# Shaping a minibinder against the DOG1 domain of TGA4

The surface this binder covers is a largely helical patch on the DOG1 domain of TGA4, a transcription factor from Arabidopsis thaliana. Every structure and effect here comes from a computer model's assessment of the interface, not from measurement.

Target sequence: IVAFEMEYGHWVEEQNRQICELRTVLHGQVSDIELRSLVENAMKHYFQLFRMKSAAAKIDVFYVMSGMWKTSAERFFLWIGGFRPSELLKVLLPHFDPLTDQQLLDVCNLRQSCQQAEDALSQGMEKLQHTLAESVAAGKLGEGSYIPQMTCAMERLEALVSFVNQADHLRHETLQQMHRILTTRQAARGLLALGEYFQRLRALSSSWAAR

Starting binder: MLEEFRKELIKLAKEGNWEGLRSALMEFIANNADSENFEEVSELVEEIIELALEKMEREKRRRR

Predicted starting complex, target first:
């Protein structure tokens, strides 16, 4: 967990560097090949975060779900340990202009698909949390043996880890689908806007702490 | 000005419309954090987020 927090700090520093590169390149004239490389690197950087979270969730899923490594402002927007794809797509949409009719249709379909998957994950998580509450209550009332209660708790914890991983899978898929729908330049603008949004969100917490 | 926005955010929080509140704050942060009024923006966002988190936590306690 301490190792994860150090790795996350380094992840943020690298993201900041990539954001600066994207900003500079988009203001200049650069080949599509160079821009594609920057886009691919930025995407891989997010995929690395999902891998880090998967490893951390195996150790402590509540830590990952709660976002204790994140600032207070970031935690307010937290959905199952990270961003909610459909909300983020809404915020990013103006940065893709101009879109073809086909691209617009594909983005709208993607956002709707994300919303449906998000609703299913949220409902499943809610049911799991409800089941955990019932298991605790039954343990208090039934006064059953310690071993069956521990086994049930472990199964519920494994289910929580699965939901966290499924949420990150949705985030991963959303980023991949956006990359397929958009031109390299549109994707670069989107990744810049996304990175700047996270920078602003983190800066708000830093401003509060400095008070 | 920010006062009308503040009133709308407080209204959303009072109604328990957390999705609407979250959406409005996301758009505001995305569009306004670079302004010369960054301190005022930060104070407004912090005030509303802290209020919302306190209310959400109280609702969890009453539920179970």
């Amino acid at each position: 967990i301490v190792a994860f927090e150090m790795e996350y700090g380094h992840w943020v520093e690298e993201q900041n560097r990539q954001i600066c590169e994207l900003r500079t390149v988009l203001h200049g004239q650069v080949s599509d090949i160079e821009l594609r490389s920057l886009v691919e690197n930025a995407m891989k950087h997010y995929f690395q975060l999902f891998r880090m979270k998967s490893a951390a969730a195996k150790i402590d899923v509540f830590y990952v779900m709660s976002g204790m490594w994140k600032t207070s402002a970031e935690r307010f927007f937290l959905w199952i340990g990270g961003f909610r794809p459909s909300e983020l797509l809404k915020v990013l949409l103006p940065h893709f202009d101009p879109l073809t009719d086909q691209q617009l249709l594909d983005v709208c379909n993607l956002r709707q698909s994300c919303q449906q998957a998000e609703d299913a994950l949220s409902q499943g998580m809610e049911k799991l949390q409800h089941t955990l509450a019932e298991s605790v209550a039954a343990g208090k009332l039934g006064e059953g043996s310690y071993i069956p209660q521990m086994t049930c708790a472990m199964e519920r914890l494994e289910a929580l880890v699965s939901f966290v991983n499924q949420a990150d899978h949705l985030r991963h898929e959303t980023l991949q689908q956006m990359h397929r729908i958009l031109t390299t330049r549109q994707a670069a603008r989107g990744l810049l806007a996304l990175g700047e949004y996270f920078q602003r969100l983190r800066a708000l917490s830093s401003s509060w702490a400095a008070r | 000005m920010l006062e009308e926005f503040r009133k709308e955010l407080i209204k959303l929080a009072k109604e328990g419309n957390w999705e609407g509140l979250r959406s409005a704050l996301m758009e505001f942060i995305a569009n306004n954090a670079d302004s010369e009024n960054f301190e005022e923006v930060s104070e407004l966002v912090e005030e509303i987020i802290e209020l919302a988190l306190e209310k959400m936590e109280r609702e969890k306690r009453r539920r179970r």

The binder has 64 residues, so any higher residue number below belongs to the target. Each step makes several replacements in the running best, initially the starting binder.

## Along binder helix 3

The first step combines L25M in helix 2 with I49M and A52L in helix 3. The model cannot place the starting binder reliably, so the old contacts are unknown. From what the model says, this trio likely diminishes binding, and it is dropped. The variant is also unplaced, leaving no contacts to explain why.

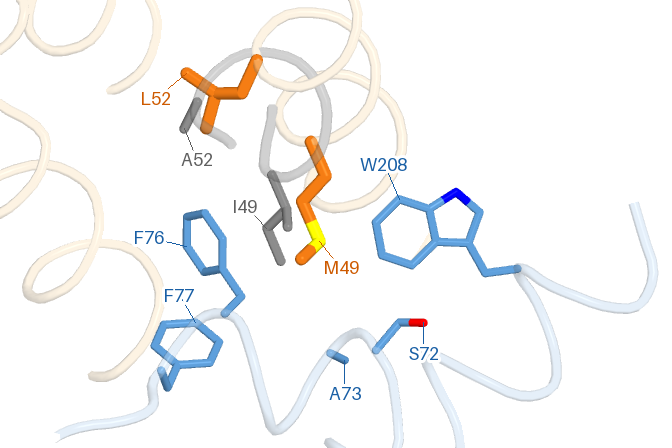
I49M and A52L near target F76, F77 and W208, with old side chains gray, new ones orange and target residues blue. Each close-up shows one of several predicted models, with close polar atoms joined by dashes; the text follows the consensus of the predictions, so the two can differ.

Next, I49V shortens one helix 3 side chain and M56Y makes another aromatic, again with no known partners. For predicted binding, the pair is about neutral. Placement stays uncertain, and the starting binder remains the running best.

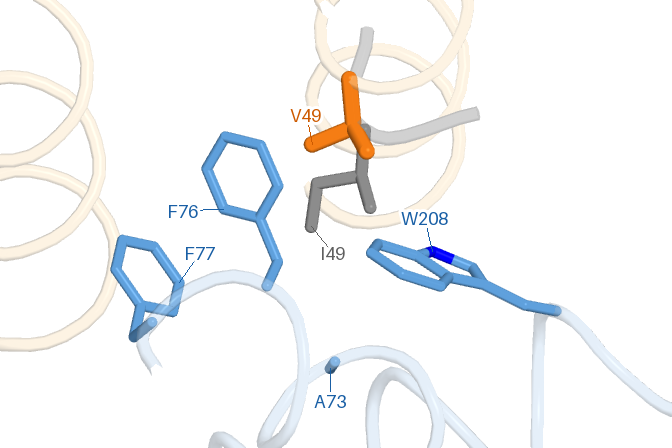
I49V beside target A73, F76, F77 and W208.

S42Y and E46Y put rings on successive turns of the same helix, replacing polar residues whose contacts are undefined. The variant's modelled binding roughly parallels the running best. The added aromatic surface yields no dependable pose and is not kept.

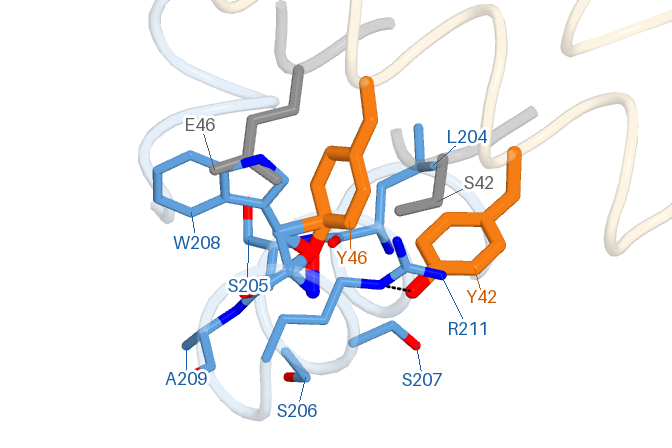
S42Y and E46Y near target L204, S207, W208 and R211.

A33G removes a methyl group from helix 2, and E50D shortens an acid on helix 3, both in the unplaced starting binder. Predicted binding is slightly improved, and both carry forward. A pose now emerges, with G33 grazing target R200 and D50 brushing W208 and R211. Such light contacts do not explain the gain.

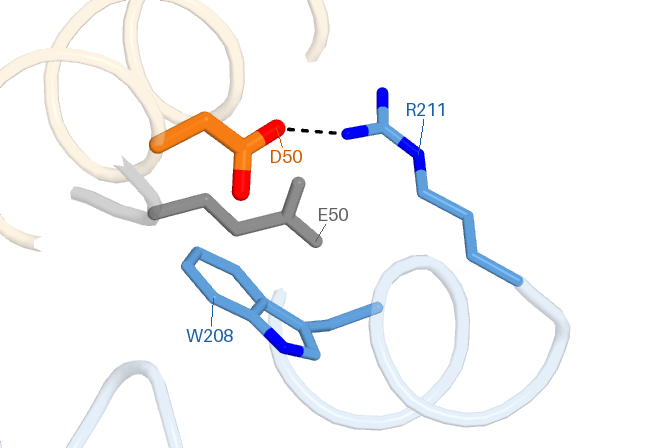
E50D beside target W208 and R211.

## Binder helix 2 against target F77

The next replacements are M26N, I29W and L53W. M26 lies against target F77, E87, L88, V91 and Y197, I29 meets F77, Y197 and R200, and L53 touches F76 and W208. Introducing the three keeps computed affinity about level, and none is retained. The pose becomes uncertain, perhaps because two tryptophans are hard to accommodate.

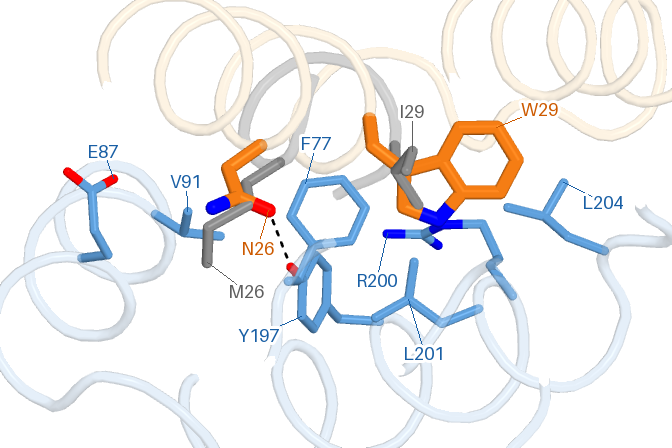
M26N and I29W among target F77, E87, V91, Y197 and R200.

R22M removes the charge from a residue resting on target F76 and F77, while M26W enlarges the methionine beside F77 and Y197. The variant shows poorer predicted binding and is set aside. It has no reliable placement. Losing arginine's polar tip or crowding position 26 could each be responsible.

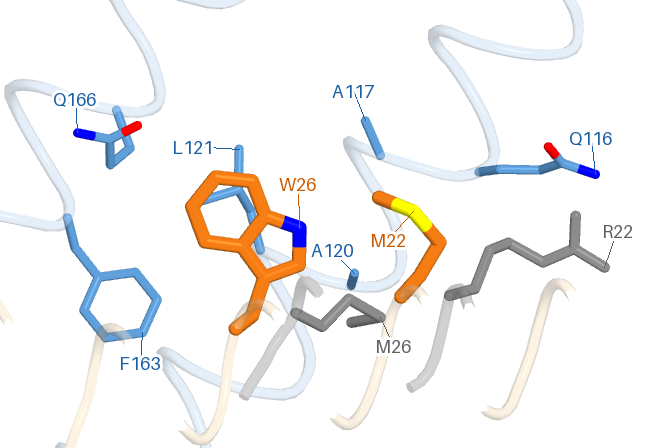
R22M and M26W, with the old binder laid onto the new pose, near target Q116, A120, L121 and F163.

## Around target F76, L204 and W208

F38W enlarges a ring that only skims target R200, and L53Y replaces the leucine on F76 and W208. From what the model says, the pair likely enhances binding greatly, and it becomes the running best. W38 settles against R200 and L204. Y53 contacts S72, F76 and W208 and hydrogen-bonds to the backbone of the first two, although binder M56 leaves F76. The larger rings plausibly cover more surface, but neither is tested alone.

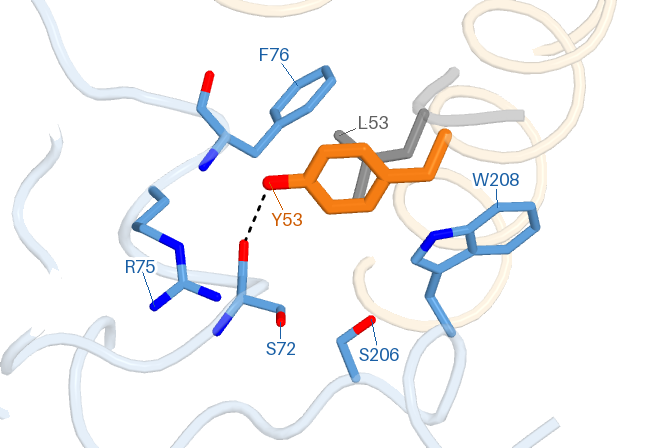
L53Y beside target S72, F76 and W208.

E8K changes a helix 1 residue with no lasting target contact, G33A restores the methyl near R200, and Y53L removes the ring at S72 and F76. For predicted binding, the set is roughly neutral, and it is not adopted. K8 finds no steady partner, and L53 touches S72 and W208 without tyrosine's hydrogen bonds. A33 meets target E196 and bonds through its backbone to R200, as binder I29 and A30 stop doing so. Tyrosine's bonds may be dispensable, or the rearranged contacts may compensate.

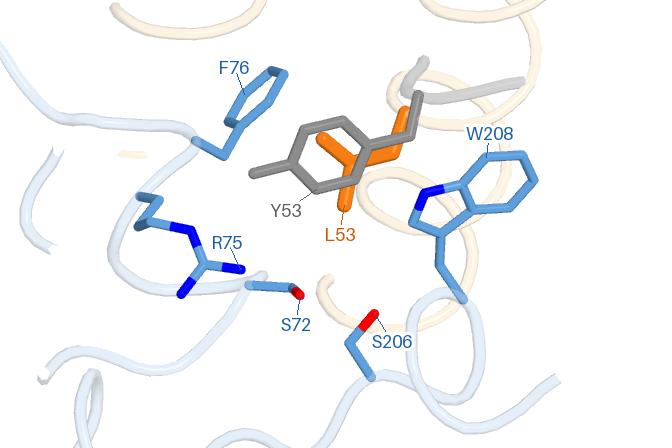
Y53L beside target S72, F76 and W208.

I49Y puts a ring where isoleucine nestles against target A73, F76 and F77, and E54M replaces an acid at the fringe of W208. The variant's modelled binding falls far below the running best, so both are discarded. No trustworthy pose remains. Tyrosine may be too bulky here, though the lost charge could also matter.

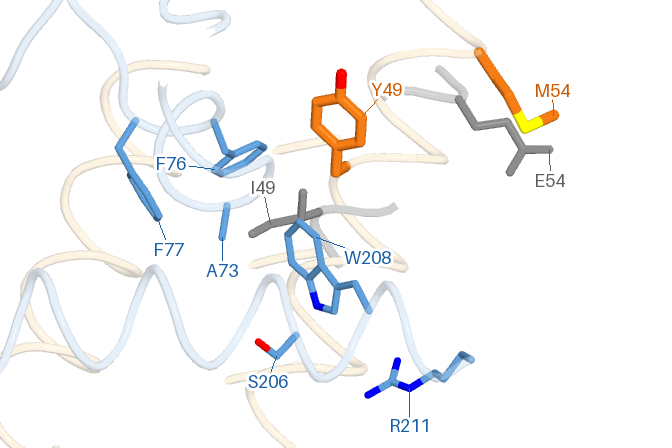
I49Y and E54M near target A73, F76, F77 and W208.

R22L replaces the arginine that lies on target F76 and F77 and hydrogen-bonds to the F76 backbone, while E54Y alters the acid near W208. Predicted binding is severely impaired, and the running best stands. The model cannot settle on a placement. Leucine cannot make arginine's hydrogen bond, a possible cause, but this step also removes E54 again.

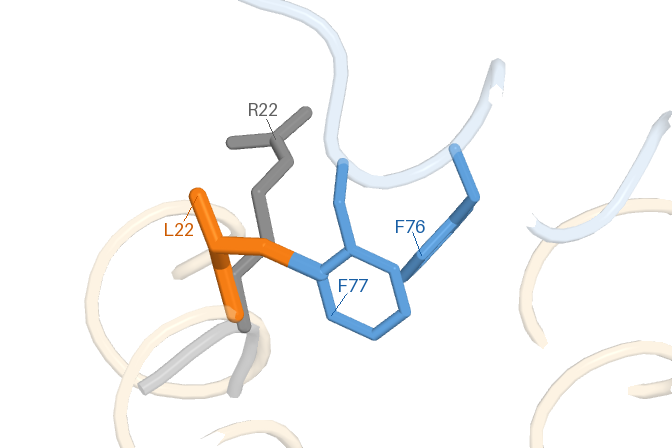
R22L against target F76 and F77.

## Binder position 26 and the helix 3 face

M26Q puts an amide among target F77, E87, V91 and Y197. With it come E46I, replacing an acid that touches L204 and hydrogen-bonds to S205, and I49L, reshaping the contact with A73, F76 and F77. Introducing them slightly raises computed affinity, and all three carry forward.

Q26 hydrogen-bonds to Y197 while still touching F77 and E87. I46 lies against S207, W208 and R211, and L49 against F76 and W208. Binder R22 shifts its hydrogen bond to the F77 backbone and forms a salt bridge with E87, though it nears the like-charged R84. Y53 loses its bonds to the target backbone. These trades may explain why the gain is small.

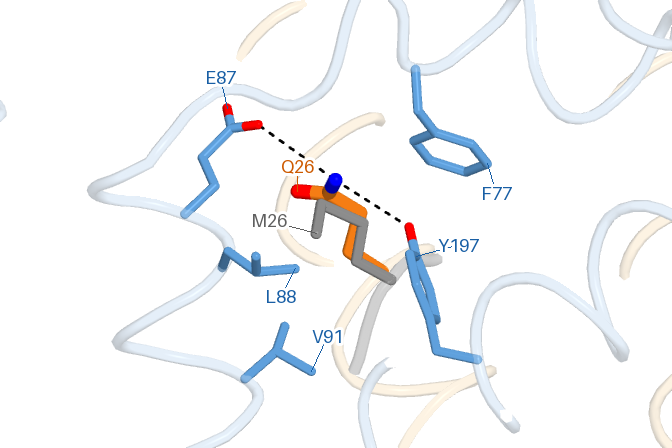
M26Q among target F77, E87, V91 and Y197.

Q26N shortens the amide bonded to target Y197, W38M removes the ring on R200 and L204, and A52Y enlarges a small residue facing F76. The variant shows much poorer predicted binding and is dropped. Without a credible pose, the cause is open: shorter reach, lost aromatic surface and crowding are all plausible.

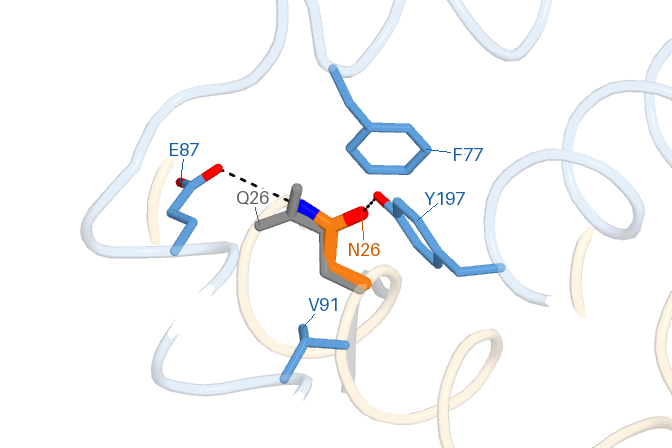
Q26N near target F77, E87, V91 and Y197.

Q26M and W38F restore the original residues facing target Y197 and R200, while I46R puts a charge where isoleucine meets S207, W208 and R211. From what the model says, this likely diminishes binding, so the running best holds. M26 regains V91 but lacks the hydrogen bond, and F38 touches A203 and L204 but not R200. R46 rests on W208 close to the positive R211. Repulsion there may contribute, despite a new salt bridge from binder E39 to R211.

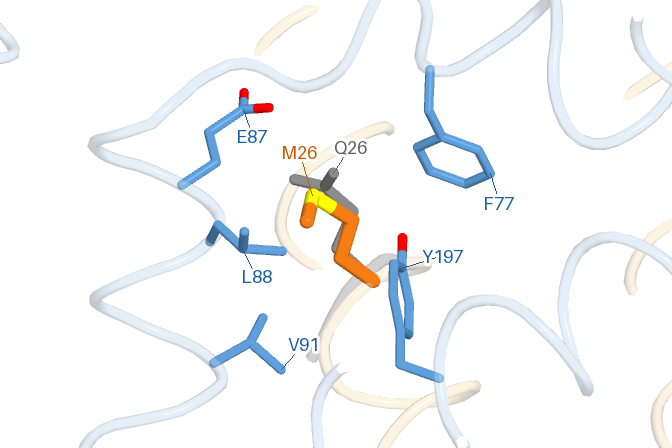
Q26M among target F77, E87, V91 and Y197.

## Binder position 30 and target V91

A30V enlarges an alanine that touches target V91 and bonds through its backbone to R200. It comes with M1G and N32E, at positions lacking steady target contacts. For predicted binding, the set is beneficial, and it becomes the running best. V30 keeps alanine's contacts and adds H95 and Y197, while G1 and E32 remain unengaged. Binder S23 gains a hydrogen bond to E87, as R22 gives up its salt bridge and bonds to the F76 backbone again. Valine plausibly fills spare room, though its effect is not isolated.

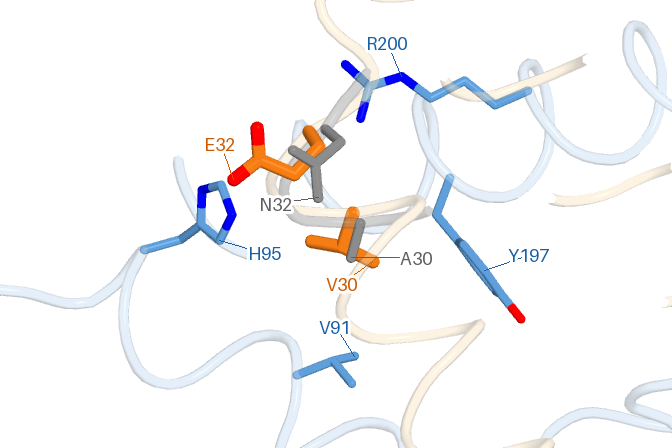
A30V and N32E near target V91, H95, Y197 and R200.

Q26M, V30A and D50E revert the glutamine bonded to target Y197, the valine on V91, H95 and Y197, and an aspartate now hydrogen-bonded to W208. The variant's computed binding underperforms the running best, and it is not kept. M26 packs broadly without the hydrogen bond, A30 retains only its backbone bond to R200, and E50 still bonds to W208. The cost therefore seems more likely to lie in helix 2.

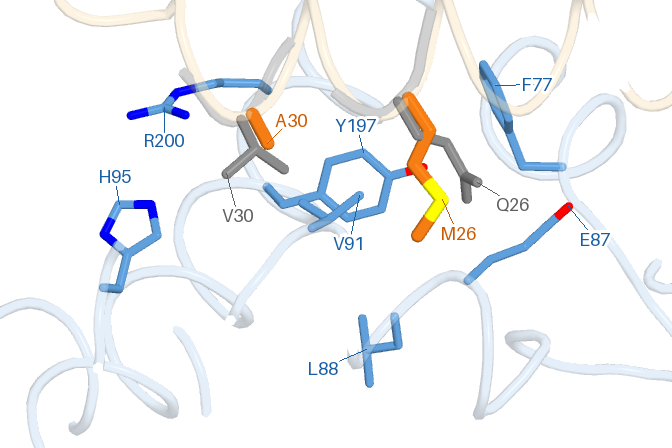
Q26M and V30A among target F77, V91, H95 and Y197.

R22F replaces the arginine on target F76 and F77, V30Y enlarges the valine at V91 and H95, and W38I removes the ring spanning R200, A203 and L204. Predicted binding is greatly impaired, and all three are discarded. The binder loses its defined pose, possibly through a missing hydrogen bond, crowding at position 30 or reduced coverage at 38.

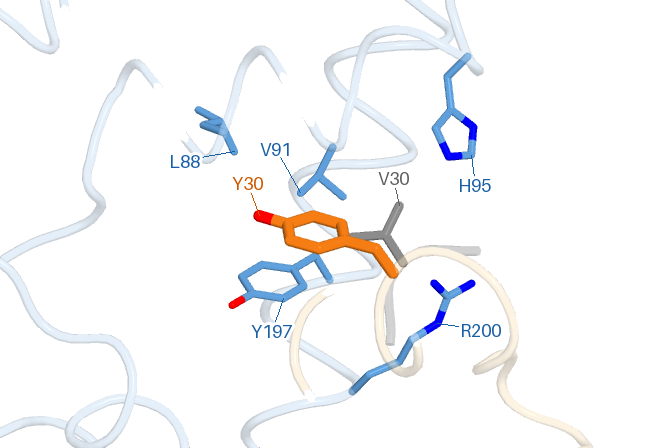
V30Y near target L88, V91, H95, Y197 and R200.

## The whole interface

The best design carries M1G, Q26 in place of methionine, A30V, N32E, A33G, F38W, E46I, I49L, E50D and L53Y. It is predicted to bind far better than the start, with moderate confidence in its modelled interface.

Final binder: GLEEFRKELIKLAKEGNWEGLRSALQEFIVNEGDSENWEEVSELVIEILDLAYEKMEREKRRRR

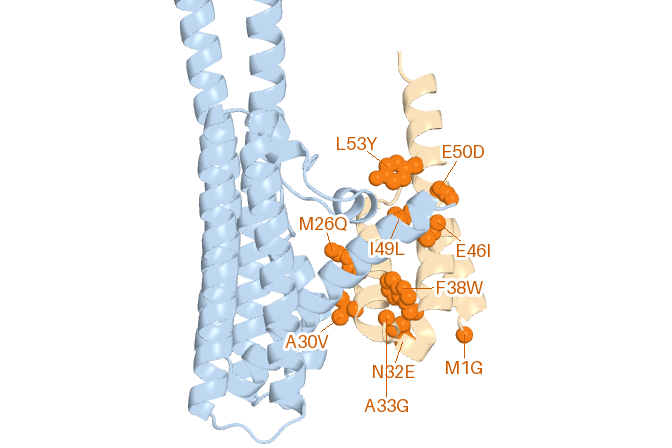
The whole final complex, with the target pale blue, the binder pale orange and side chains that differ from the start as orange spheres.

The predictions favor a binder whose helices 2 and 3 cover the target's aromatic F76, F77, Y197 and W208. On helix 2, they favor arginine at 22 to reach the target backbone, glutamine at 26 to bond with Y197, and compact hydrophobic residues at 29 and 30. S23 adds hydrogen bonds to target E87 and K90, while the binder backbone at 29, 30 and 33 engages R200.

On helix 3, they favor tryptophan at 38 over target R200 and L204, branched aliphatic residues at 46 and 49, and an acid at 50 beside W208. Tyrosine suits 53, although leucine appears tolerated.

Because replacements always come in groups, the warnings are inferences. The predictions disfavor hydrophobic replacements at 22 or 54, large rings at 26, 30 or 49, bulk at 52, smaller side chains at 38, and a positive charge at 46 beside the target's R211.